The target is the daunorubicin/doxorubicin resistance ATP-binding protein DrrA.

Target sequence: MAHDPEPRDQFPPATPGTTGALDAPGHPEASAPTAPVLAPAAPPAPATQGPAAPALSVRGLWKKFGEKIAVAGIDLDVPAGSFYGLVGPNGAGKTTALSMATGLLRPDFGTVHVHGLDLWANPLEGKRMLGILPDGVRLFDRLTGAQLITYAGLLRGMDRQTVAERTADLLEALGLAADANTFVVDYSAGMTKKIALASALIHAPSLLVLDEPFEAVDPVSAANIREILNGYVASGGTVIVSSHVMDLVQRMCDHVAVIAGGHVLAAGTVDEVRAGQSLEDRFVDLVGGRHTTEGLSWLRTS

Starting minibinder sequence: MKITVEVENDDDFYEKLAEKLGKILYENGLLPIYMEEGEEGDTTILKLIVAKDGDPEDSKIVEVKVKREE

Predicted starting complex, target first:
């Protein structure tokens, strides 16, 4: 591993075409063309034969814990530039699949590619392209919001000037500038989720993976997070969100995969998967159909 | 592994510490996956779990004890 060929900074901002999606107006970032494998300014994979390479490609992904098969042979492609929903009931394998797809949990079988790079063969380089908001991440309670984002960048080896500029931009975009010097332990659940998202974004990943990012978040914070994510995608980023809330995914995502029992039951654009129904109704049909209410006829009042 | 870092005790002490530590971790392929802060008397303890080459199954604990001189 020689030097990062990017001349000014091994960790440039997100893609050179990143607009102000993640920050206030006045997006000053210049395009930083690069060939380096360490700090891509744009999706690193050149176009392959046929459609552009997916931001995430998973093949035969499989994981067993003791007697339980948590993920049972998942294939999935997440198009670059998409806002992709992964939906299913709790216990369906969503968190396990995302943990394996982000290099947090080694699969028993299968492969994972991030923008064409085999993640488990190149985990350090692959993870530098990823921003991850896992379920249950621990934050430093005794750091201020500004310190937490700053340290996330510095501990990744980013230069201080870039970290300072991006920290300010992230705090402003998330509506946390006035609370920047408040300790994270004193944040609301919505503020905590926002600062965790900022920490996942500081290094300008090309793929952002969020596990239940809206769980227990107040509506105002959820709207602000959604706005940031939409801007990130509009600027060329790719987002994967897991959720058990079908209406949210239908409103927010352009693609969706339905997971149950460790399997992908359907995947594609939201319109393709919902097939003329609400995504919620389609999901019920896919995961086992409707139960008879014959044994509950006593609930009828007439 | 033992890492020694000298940092001036000024207003940006923790930022300078994080920057120096981050470069060392980066140069050694050690990816921080978890961080925890605590205190023991006048000593701040930063506990990091780092993944060697990004592999979570090859993780190590890095404990940084910080004592700022009066």
């Amino acid at each position: 591993m020689a030097h990062d060929p990017e001349p000014r900074d091994q960790f440039p901002p997100a893609t050179p075409g990143t607009t102000g999606a993640l920050d206030a107006p006045g997006h000053p970032e210049a395009s930083a063309p690069t060939a380096p494998v360490l700090a891509p300014a744009a999706p690193p994979a050149p176009a392959t034969q046929g459609p552009a390479a997916p931001a995430l490609s998973v093949r035969g992904l499989w994981k067993k814990f003791g007697e339980k098969i948590a993920v049972a042979g998942i294939d999935l492609d997440v198009p670059a530039g998409s806002f992709y929903g992964l939906v299913g009931p709790n216990g369906a394998g969503k968190t396990t699949a995302l943990s394996m797809a982000t290099g947090l949990l080694r699969p028993d079988f299968g492969t994972v590619h991030v923008h064409g790079l085999d993640l488990w063969a190149n985990p350090l380089e692959g993870k530098r392209m990823l921003g991850i908001l896992p379920d249950g991440v621990r934050l430093f309670d005794r750091l201020t919001g500004a310190q937490l984002i700053t340290y996330a960048g510095l501990l990744r080896g980013m230069d201080r000037q870039t970290v300072a500029e991006r920290t300010a931009d992230l705090l402003e975009a998330l509506g946390l500038a006035a609370d920047a010097n408040t300790f994270v332990v004193d944040y609301s659940a919505g503020m905590t989720k926002k600062i965790a998202l900022a920490s996942a974004l500081i290094h300008a990943p090309s793929l952002l993976v969020l596990d239940e990012p809206f769980e227990a978040v107040d509506p105002v914070s959820a709207a602000n997070i959604r706005e940031i994510l939409n801007g990130y995608v509009a600027s060329g980023g790719t987002v994967i969100v897991s959720s058990h809330v079908m209406d949210l995914v239908q409103r927010m995502c352009d693609h969706v995969a339905v997971i149950a029992g460790g399997h992908v039951l359907a995947a594609g654009t939201v319109d393709e998967v919902r097939a003329g129904q609400s995504l919620e109704d389609r999901f019920v049909d896919l995961v086992g159909g409707r139960h008879t209410t014959e044994g509950l006829s006593w609930l009828r009042t007439s | 592994m033992k890492i020694t870092v000298e940092v001036e005790n000024d207003d940006d002490f923790y930022e300078k510490l994080a920057e120096k530590l981050g470069k060392i971790l980066y140069e050694n392929g050690l990816l921080p996956i978890y961080m925890e802060e605590g205190e023991e008397g006048d000593t701040t303890i930063l506990k990091l779990i780092v993944a060697k080459d990004g592999d979570p199954e090859d993780s190590k604990i890095v404990e940084v004890k910080v004592k700022r001189e009066e």

Every structure and effect on binding described here is a prediction model's presumably reasonable guess, and none has been measured.

What happens when the starting binder takes the loop mutations N9→D and E57→K?

This candidate is expected to reduce affinity. It adds a negative charge at one site and reverses a charge at the other, but neither binder can be placed reliably on the target, so contacts offer no explanation. The starting design remains the baseline, the best so far.

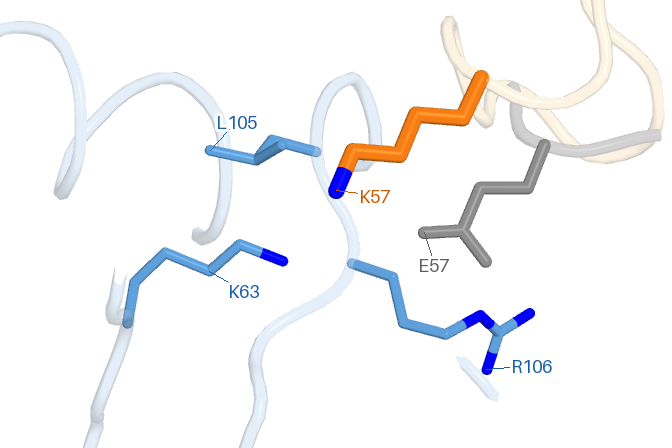
E57→K near target K63, L105 and R106, with the old side chain gray, the new one orange and target residues blue. Here and below, any dashes link polar atoms that lie close in one sampled model; the text goes by what most predictions agree on, which may be fewer bonds.

How does the binder fare with A18→G in helix 1 and E37→K in strand 2?

The pair is expected to enhance affinity and becomes the baseline. A credible binding pose appears, with G18 grazing target Y151, L154 and L155, and K37 resting on target L143. Losing a methyl group may let the helix approach this hydrophobic patch, and lysine's long hydrocarbon stem may suit leucine, but the two effects cannot be separated.

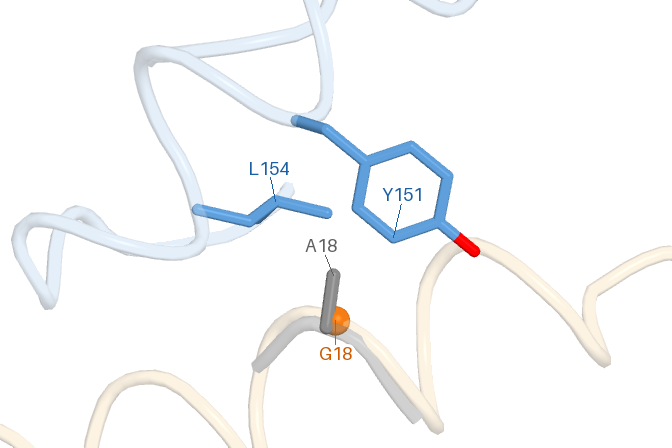
A18→G beside target Y151 and L154, with the old binder laid onto the new pose.

What follows from K37→P in strand 2, with D53→E and P56→N in a loop?

Affinity is expected to stay about the same, so the baseline stands. In a different pose, P37 trades lysine's contact with target L143 for R138 and F140, with a backbone hydrogen bond to R138. The longer E53 settles against target L124, which aspartate only brushed. N56 exchanges proline's packing on target L104 and W120 for a backbone hydrogen bond to R106. Gains and losses may cancel.

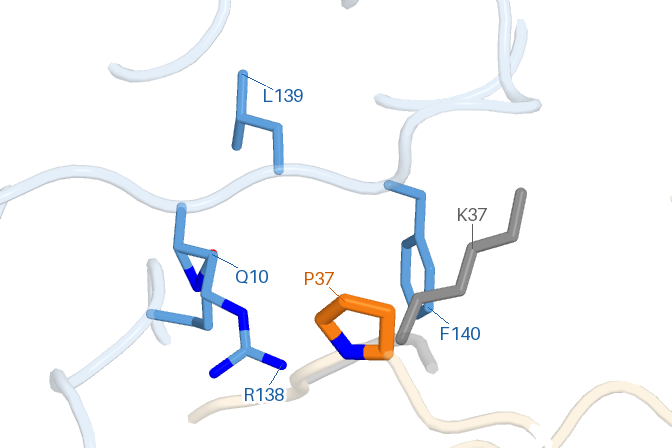
K37→P near target R138, L139 and F140, with the old binder laid onto the new pose.

What is the effect of combining E15→R in helix 1, L31→M in strand 2 and P56→L in a loop?

This is expected to reduce affinity sharply. In the baseline, E15 lies against target R160, L31 against target P25, L124 and K127, and P56 against target L104 and W120. The candidate has no dependable pose. Repulsion between the new arginine and R160 is plausible, though either of the other mutations could also be responsible.

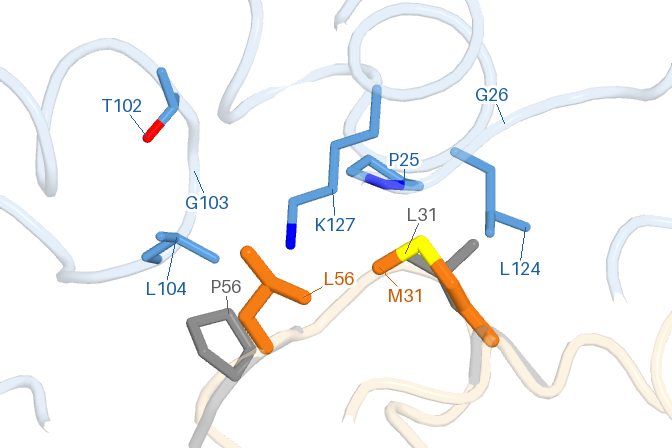
P56→L and L31→M near target P25, L104, L124 and K127, with the candidate laid onto the earlier pose.

How do M35→A and K37→P, both in strand 2, compare with the baseline?

They are expected to reduce affinity and are not kept. Binder M35 had reached target L22, F140, L143 and Y151, with binder K37 also on L143, and the placement now becomes uncertain. In this pose, alanine may be too short to fill methionine's hydrophobic site, and proline may strain the strand.

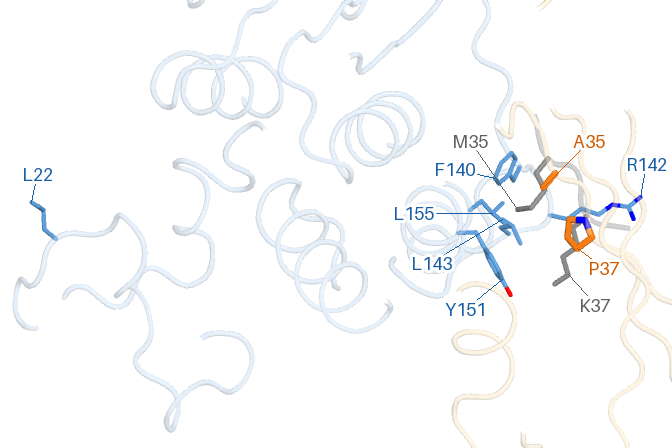
M35→A and K37→P with target L22, F140, L143 and Y151.

What if K37→P is paired with G22→S in helix 1?

A large reduction in affinity is expected, and no clear pose emerges. Binder G22 had skimmed target L154, L155 and G157, where even serine's small polar side chain might crowd a largely nonpolar surface. The lysine that met target L143 is also gone, so the cause is unresolved.

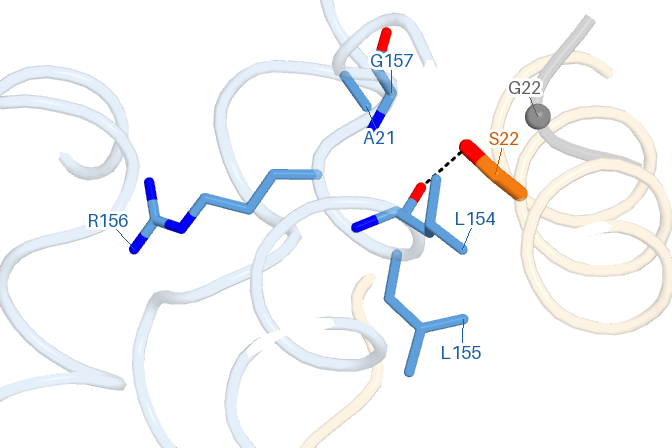
G22→S beside target L154, L155 and G157.

What do M35→I in strand 2 and G54→N in a loop do together?

They are expected to reduce affinity greatly, leaving the pose undefined. Isoleucine is hydrophobic, but it branches near the backbone and may not fit where flexible methionine lay among target F140, L143 and Y151. The backbone of binder G54 had hydrogen-bonded to target K127, perhaps using a geometry that favors glycine.

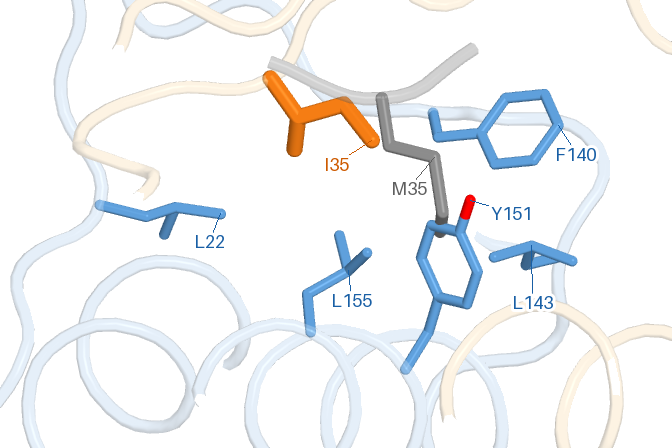
M35→I among target L22, F140, L143 and Y151.

Where do K37→D in strand 2 and L48→F in strand 3 leave the design?

The candidate is expected to reduce affinity, and it cannot be positioned with confidence. Aspartate reverses the charge and lacks the long stem that K37 laid on target L143. Binder L48 had only light contact with target L155, and an aromatic ring may not fit the same space.

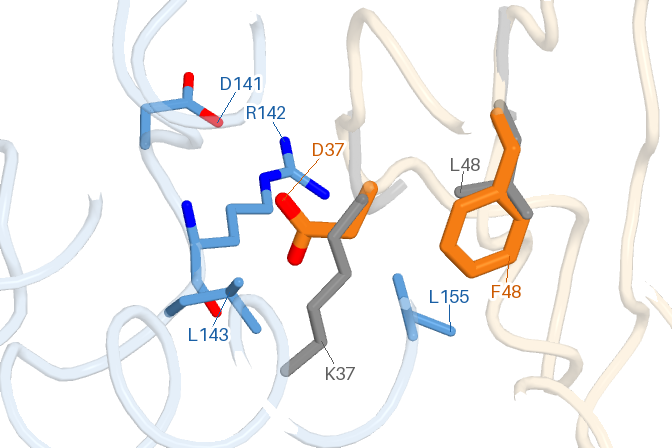
K37→D and L48→F near target D141, R142, L143 and L155, with the candidate laid onto the earlier pose.

What comes of G18→A in helix 1 alongside the loop mutation G54→N?

Reduced affinity is expected, with no reliable pose. The candidate restores a methyl group near target Y151, L154 and L155, and replaces the glycine whose backbone bonded to target K127. Either site may prefer having no side chain, and the baseline keeps both glycines.

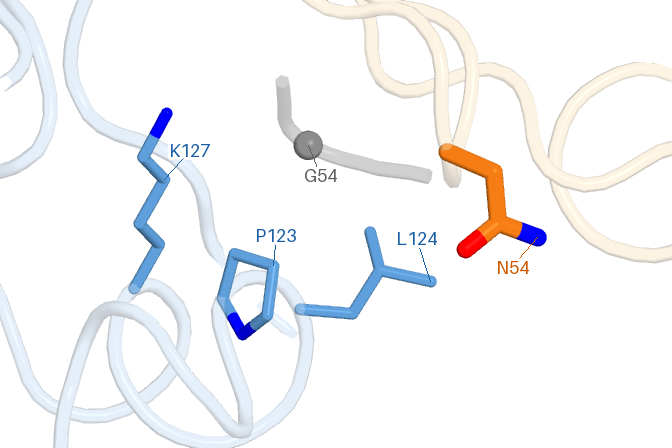
G54→N near target P123, L124 and K127, with the candidate laid onto the earlier pose.

And if G18→A and G54→N are joined by M35→V in strand 2?

The trio is expected to reduce affinity steeply relative to the baseline, and the pose is again uncertain. The predicted loss is larger than without M35→V, suggesting that valine adds a cost of its own. Short and branched, it probably cannot match methionine's reach toward target L22, F140, L143 and Y151.

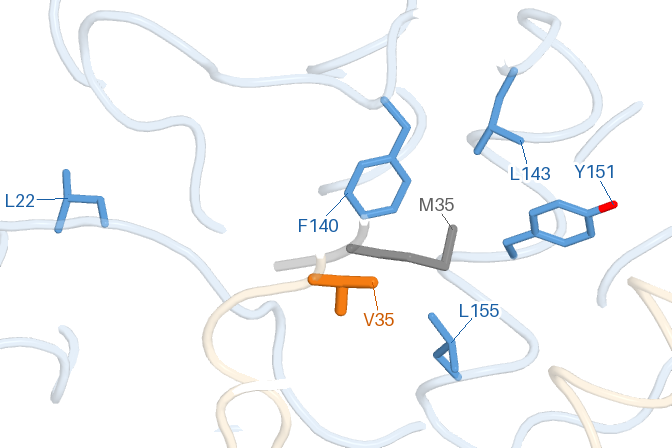
M35→V among target L22, F140, L143 and Y151.

How does the design respond to E19→W and Y26→H in helix 1?

These mutations are expected to reduce affinity severely, and no convincing pose remains. Binder E19 had formed a salt bridge with target R160 and a hydrogen bond to its backbone, while binder Y26 lay against target H27 and R128 and hydrogen-bonded to the latter. Tryptophan cannot supply the charge, and histidine may fall short of tyrosine's reach.

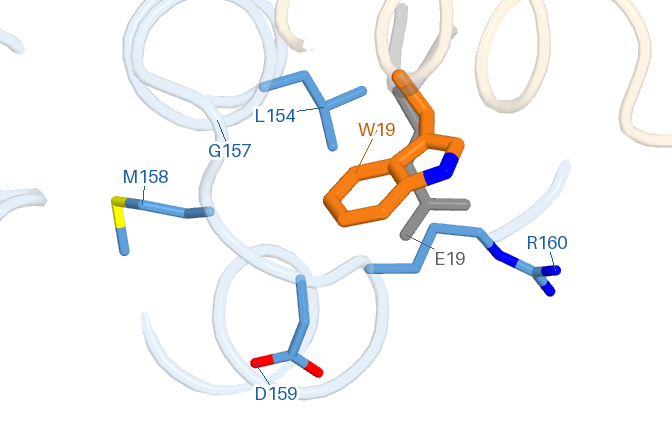
E19→W near target L154, G157 and R160.

What about L46→Q in strand 3 with the loop mutation P56→N?

This candidate is expected to enhance affinity greatly and becomes the baseline, in a different pose. L46 had no consistent partner, whereas Q46 lies against target F140 and Y151 and hydrogen-bonds to Y151, a pairing that suits an amide. N56 gives up proline's packing on target L104 and W120 for a backbone hydrogen bond to R106. That bond appeared earlier without a net gain, but neither mutation is tested alone.

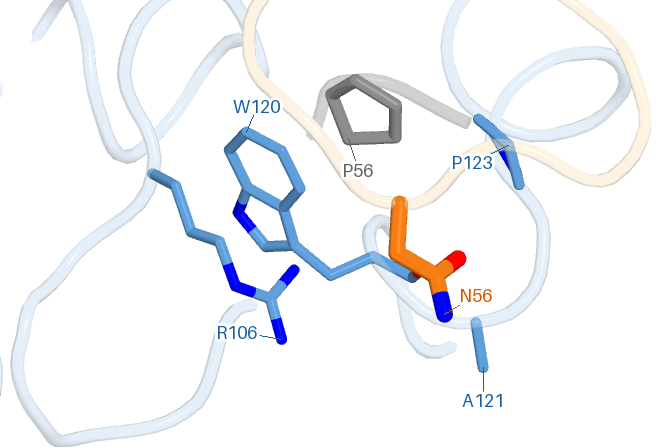
P56→N near target R106, W120 and P123, with the old binder laid onto the new pose.

What results from E36→Q in strand 2, L48→R in strand 3 and E57→M in a loop?

Together they are expected to reduce affinity substantially. Neutral Q36 loses glutamate's salt bridge with target R138, and R48 loses leucine's faint contact with target L155. Binder Y14 also leaves target F140 and Y151, and binder P32 leaves target R156. These losses apparently outweigh the gains: M57 packs against target W120 and P123 and bonds through its backbone to R106, and binder S59 hydrogen-bonds to the backbone of target L104.

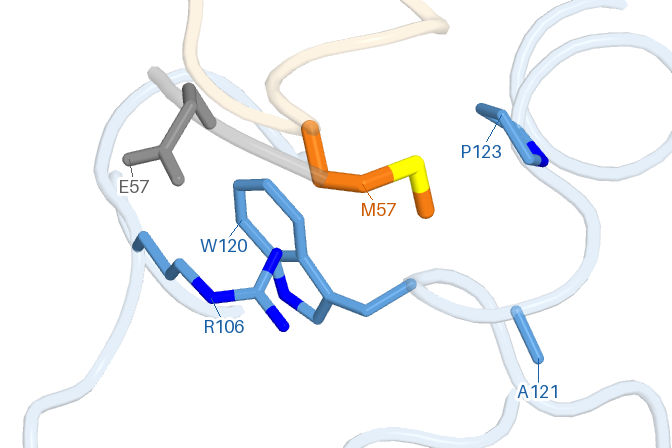
E57→M beside target R106, W120 and P123.

How do Y26→K in helix 1 and K37→P in strand 2 affect this baseline?

They are expected to leave affinity essentially unchanged and are not adopted. Neither residue at position 26 consistently meets the target in this pose. P37 retains lysine's packing on target R138, L139 and F140 and still makes a backbone hydrogen bond to R138, so lysine's charge seems dispensable. Other contacts are traded, with binder G41 gaining a backbone bond to target D141 as binder Y14 leaves target F140 and Y151.

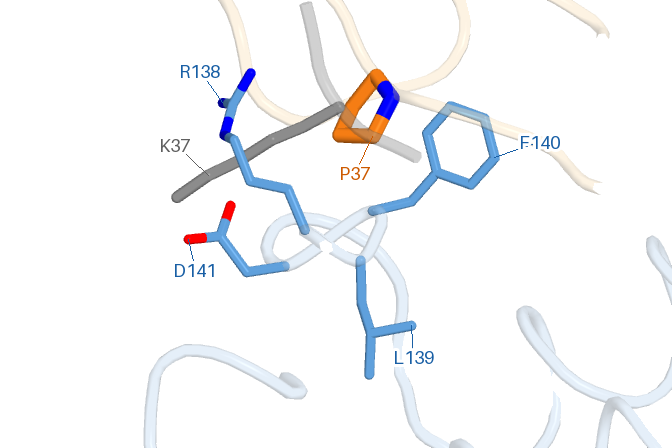
K37→P alongside target R138, L139, F140 and D141.

What happens with L17→A and E19→V in helix 1, plus the loop mutation D53→E?

Little change in affinity is expected, and the baseline stays. The smaller A17 only grazes target Y151, where leucine packed. V19 keeps contact with target L154 and R160 but loses the salt bridge, and E53 meets target L124 as aspartate did. The bridge may be unnecessary here, or new contacts from binder Y34 and E36 to target V137 may compensate.

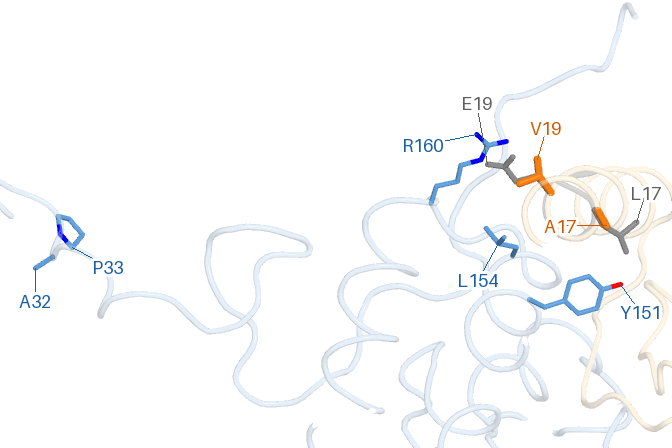
E19→V and L17→A near target Y151, L154 and R160.

What do the strand 2 mutations M35→A and K37→P yield with S59→A in a loop?

The combination is expected to enhance affinity and is carried forward. As the pose shifts, A35 meets target F140 in place of methionine's L148 and Y151, and P37 stays on target R138, L139 and F140. A59 still packs against target L104, swapping serine's hydrogen bond to the G103 backbone for a backbone-to-backbone bond with L104. Binder G41 pairs likewise with target D141 and R142. M35→A and K37→P were unfavorable earlier, so the altered pose, S59→A or both may make the difference.

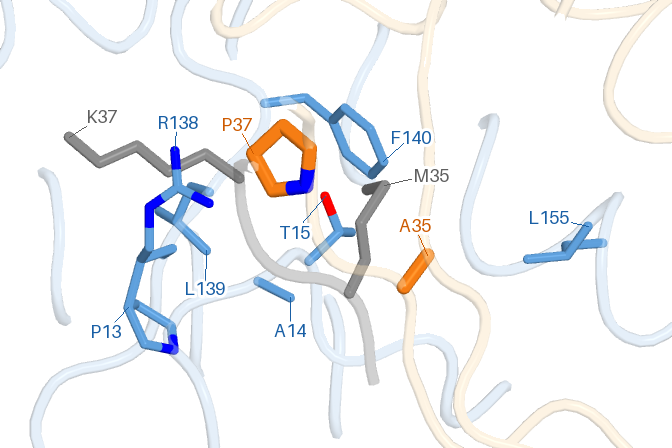
K37→P and M35→A with target R138, L139, F140 and L155.

How does the binder fare with L17→I in helix 1 and A59→Y in a loop?

This pair is expected to reduce affinity sharply. I17 keeps leucine's contact with target Y151, while Y59 still touches target L104 but loses the backbone bond. The pose shifts, separating binder Y34 from target L104 and binder N56 from target W120, although binder E15 gains a salt bridge with target R160. Tyrosine's bulk may push the loop away, but a cost from branched isoleucine in the helix cannot be excluded.

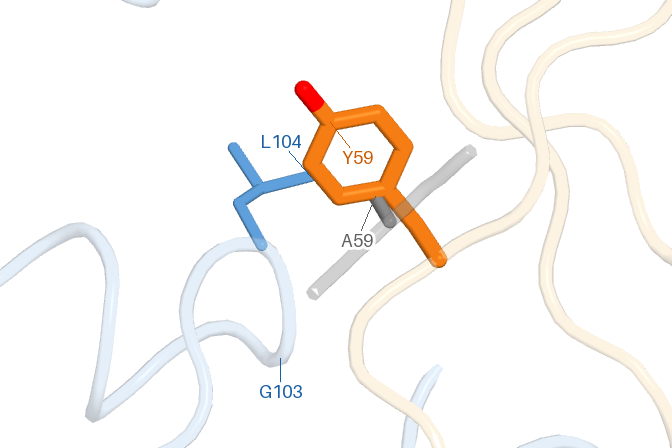
A59→Y beside target G103 and L104.

The best design overall carries A18→G, M35→A, E37→P (by way of lysine), L46→Q, P56→N and S59→A, which together are expected to enhance affinity greatly over the start.

Final sequence: MKITVEVENDDDFYEKLGEKLGKILYENGLLPIYAEPGEEGDTTIQKLIVAKDGDNEDAKIVEVKVKREE

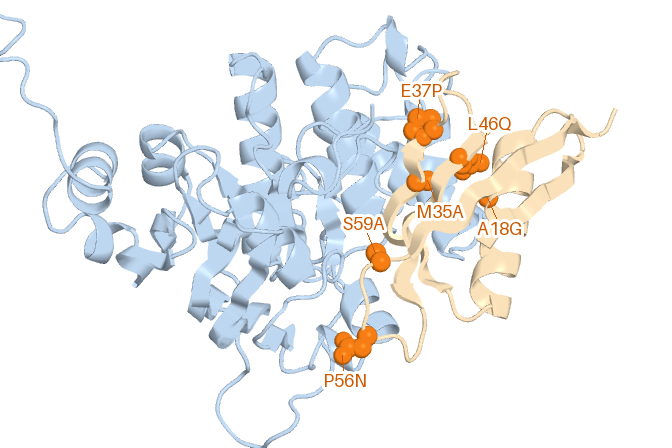
The whole final complex, with the target pale blue, the binder pale orange and side chains that differ from the start as orange spheres.

Against DrrA, the predictions favor a binder that covers hydrophobic patches and hydrogen-bonds through its backbone to the neighboring loops. Around target F140 and Y151, they favor an amide at binder position 46 and, in the final pose, a small A35 with P37, while the backbones of P37, G38 and G41 engage the target loop from R138 to R142. Helix 1 keeps glycine at 18 and 22, lays leucines 17, 21 and 25 against target Y151 and L155, and offers acidic E19 to target R160, although one candidate gives up both L17 and E19 at no evident cost. Binder L31 provides nonpolar packing against target L124, K127 and R128, N56 rests on target W120, and a small A59 pairs with the backbone of target L104.

The predictions disfavor combinations that put bulky aromatics at binder position 19 or 59, branched valine or isoleucine at 35, arginine at 15, or phenylalanine or arginine at 48, as well as those that neutralize E36 or replace glycine at 18, 22 or 54. These preferences are inferred from mutations made in groups, and they may change when the pose does.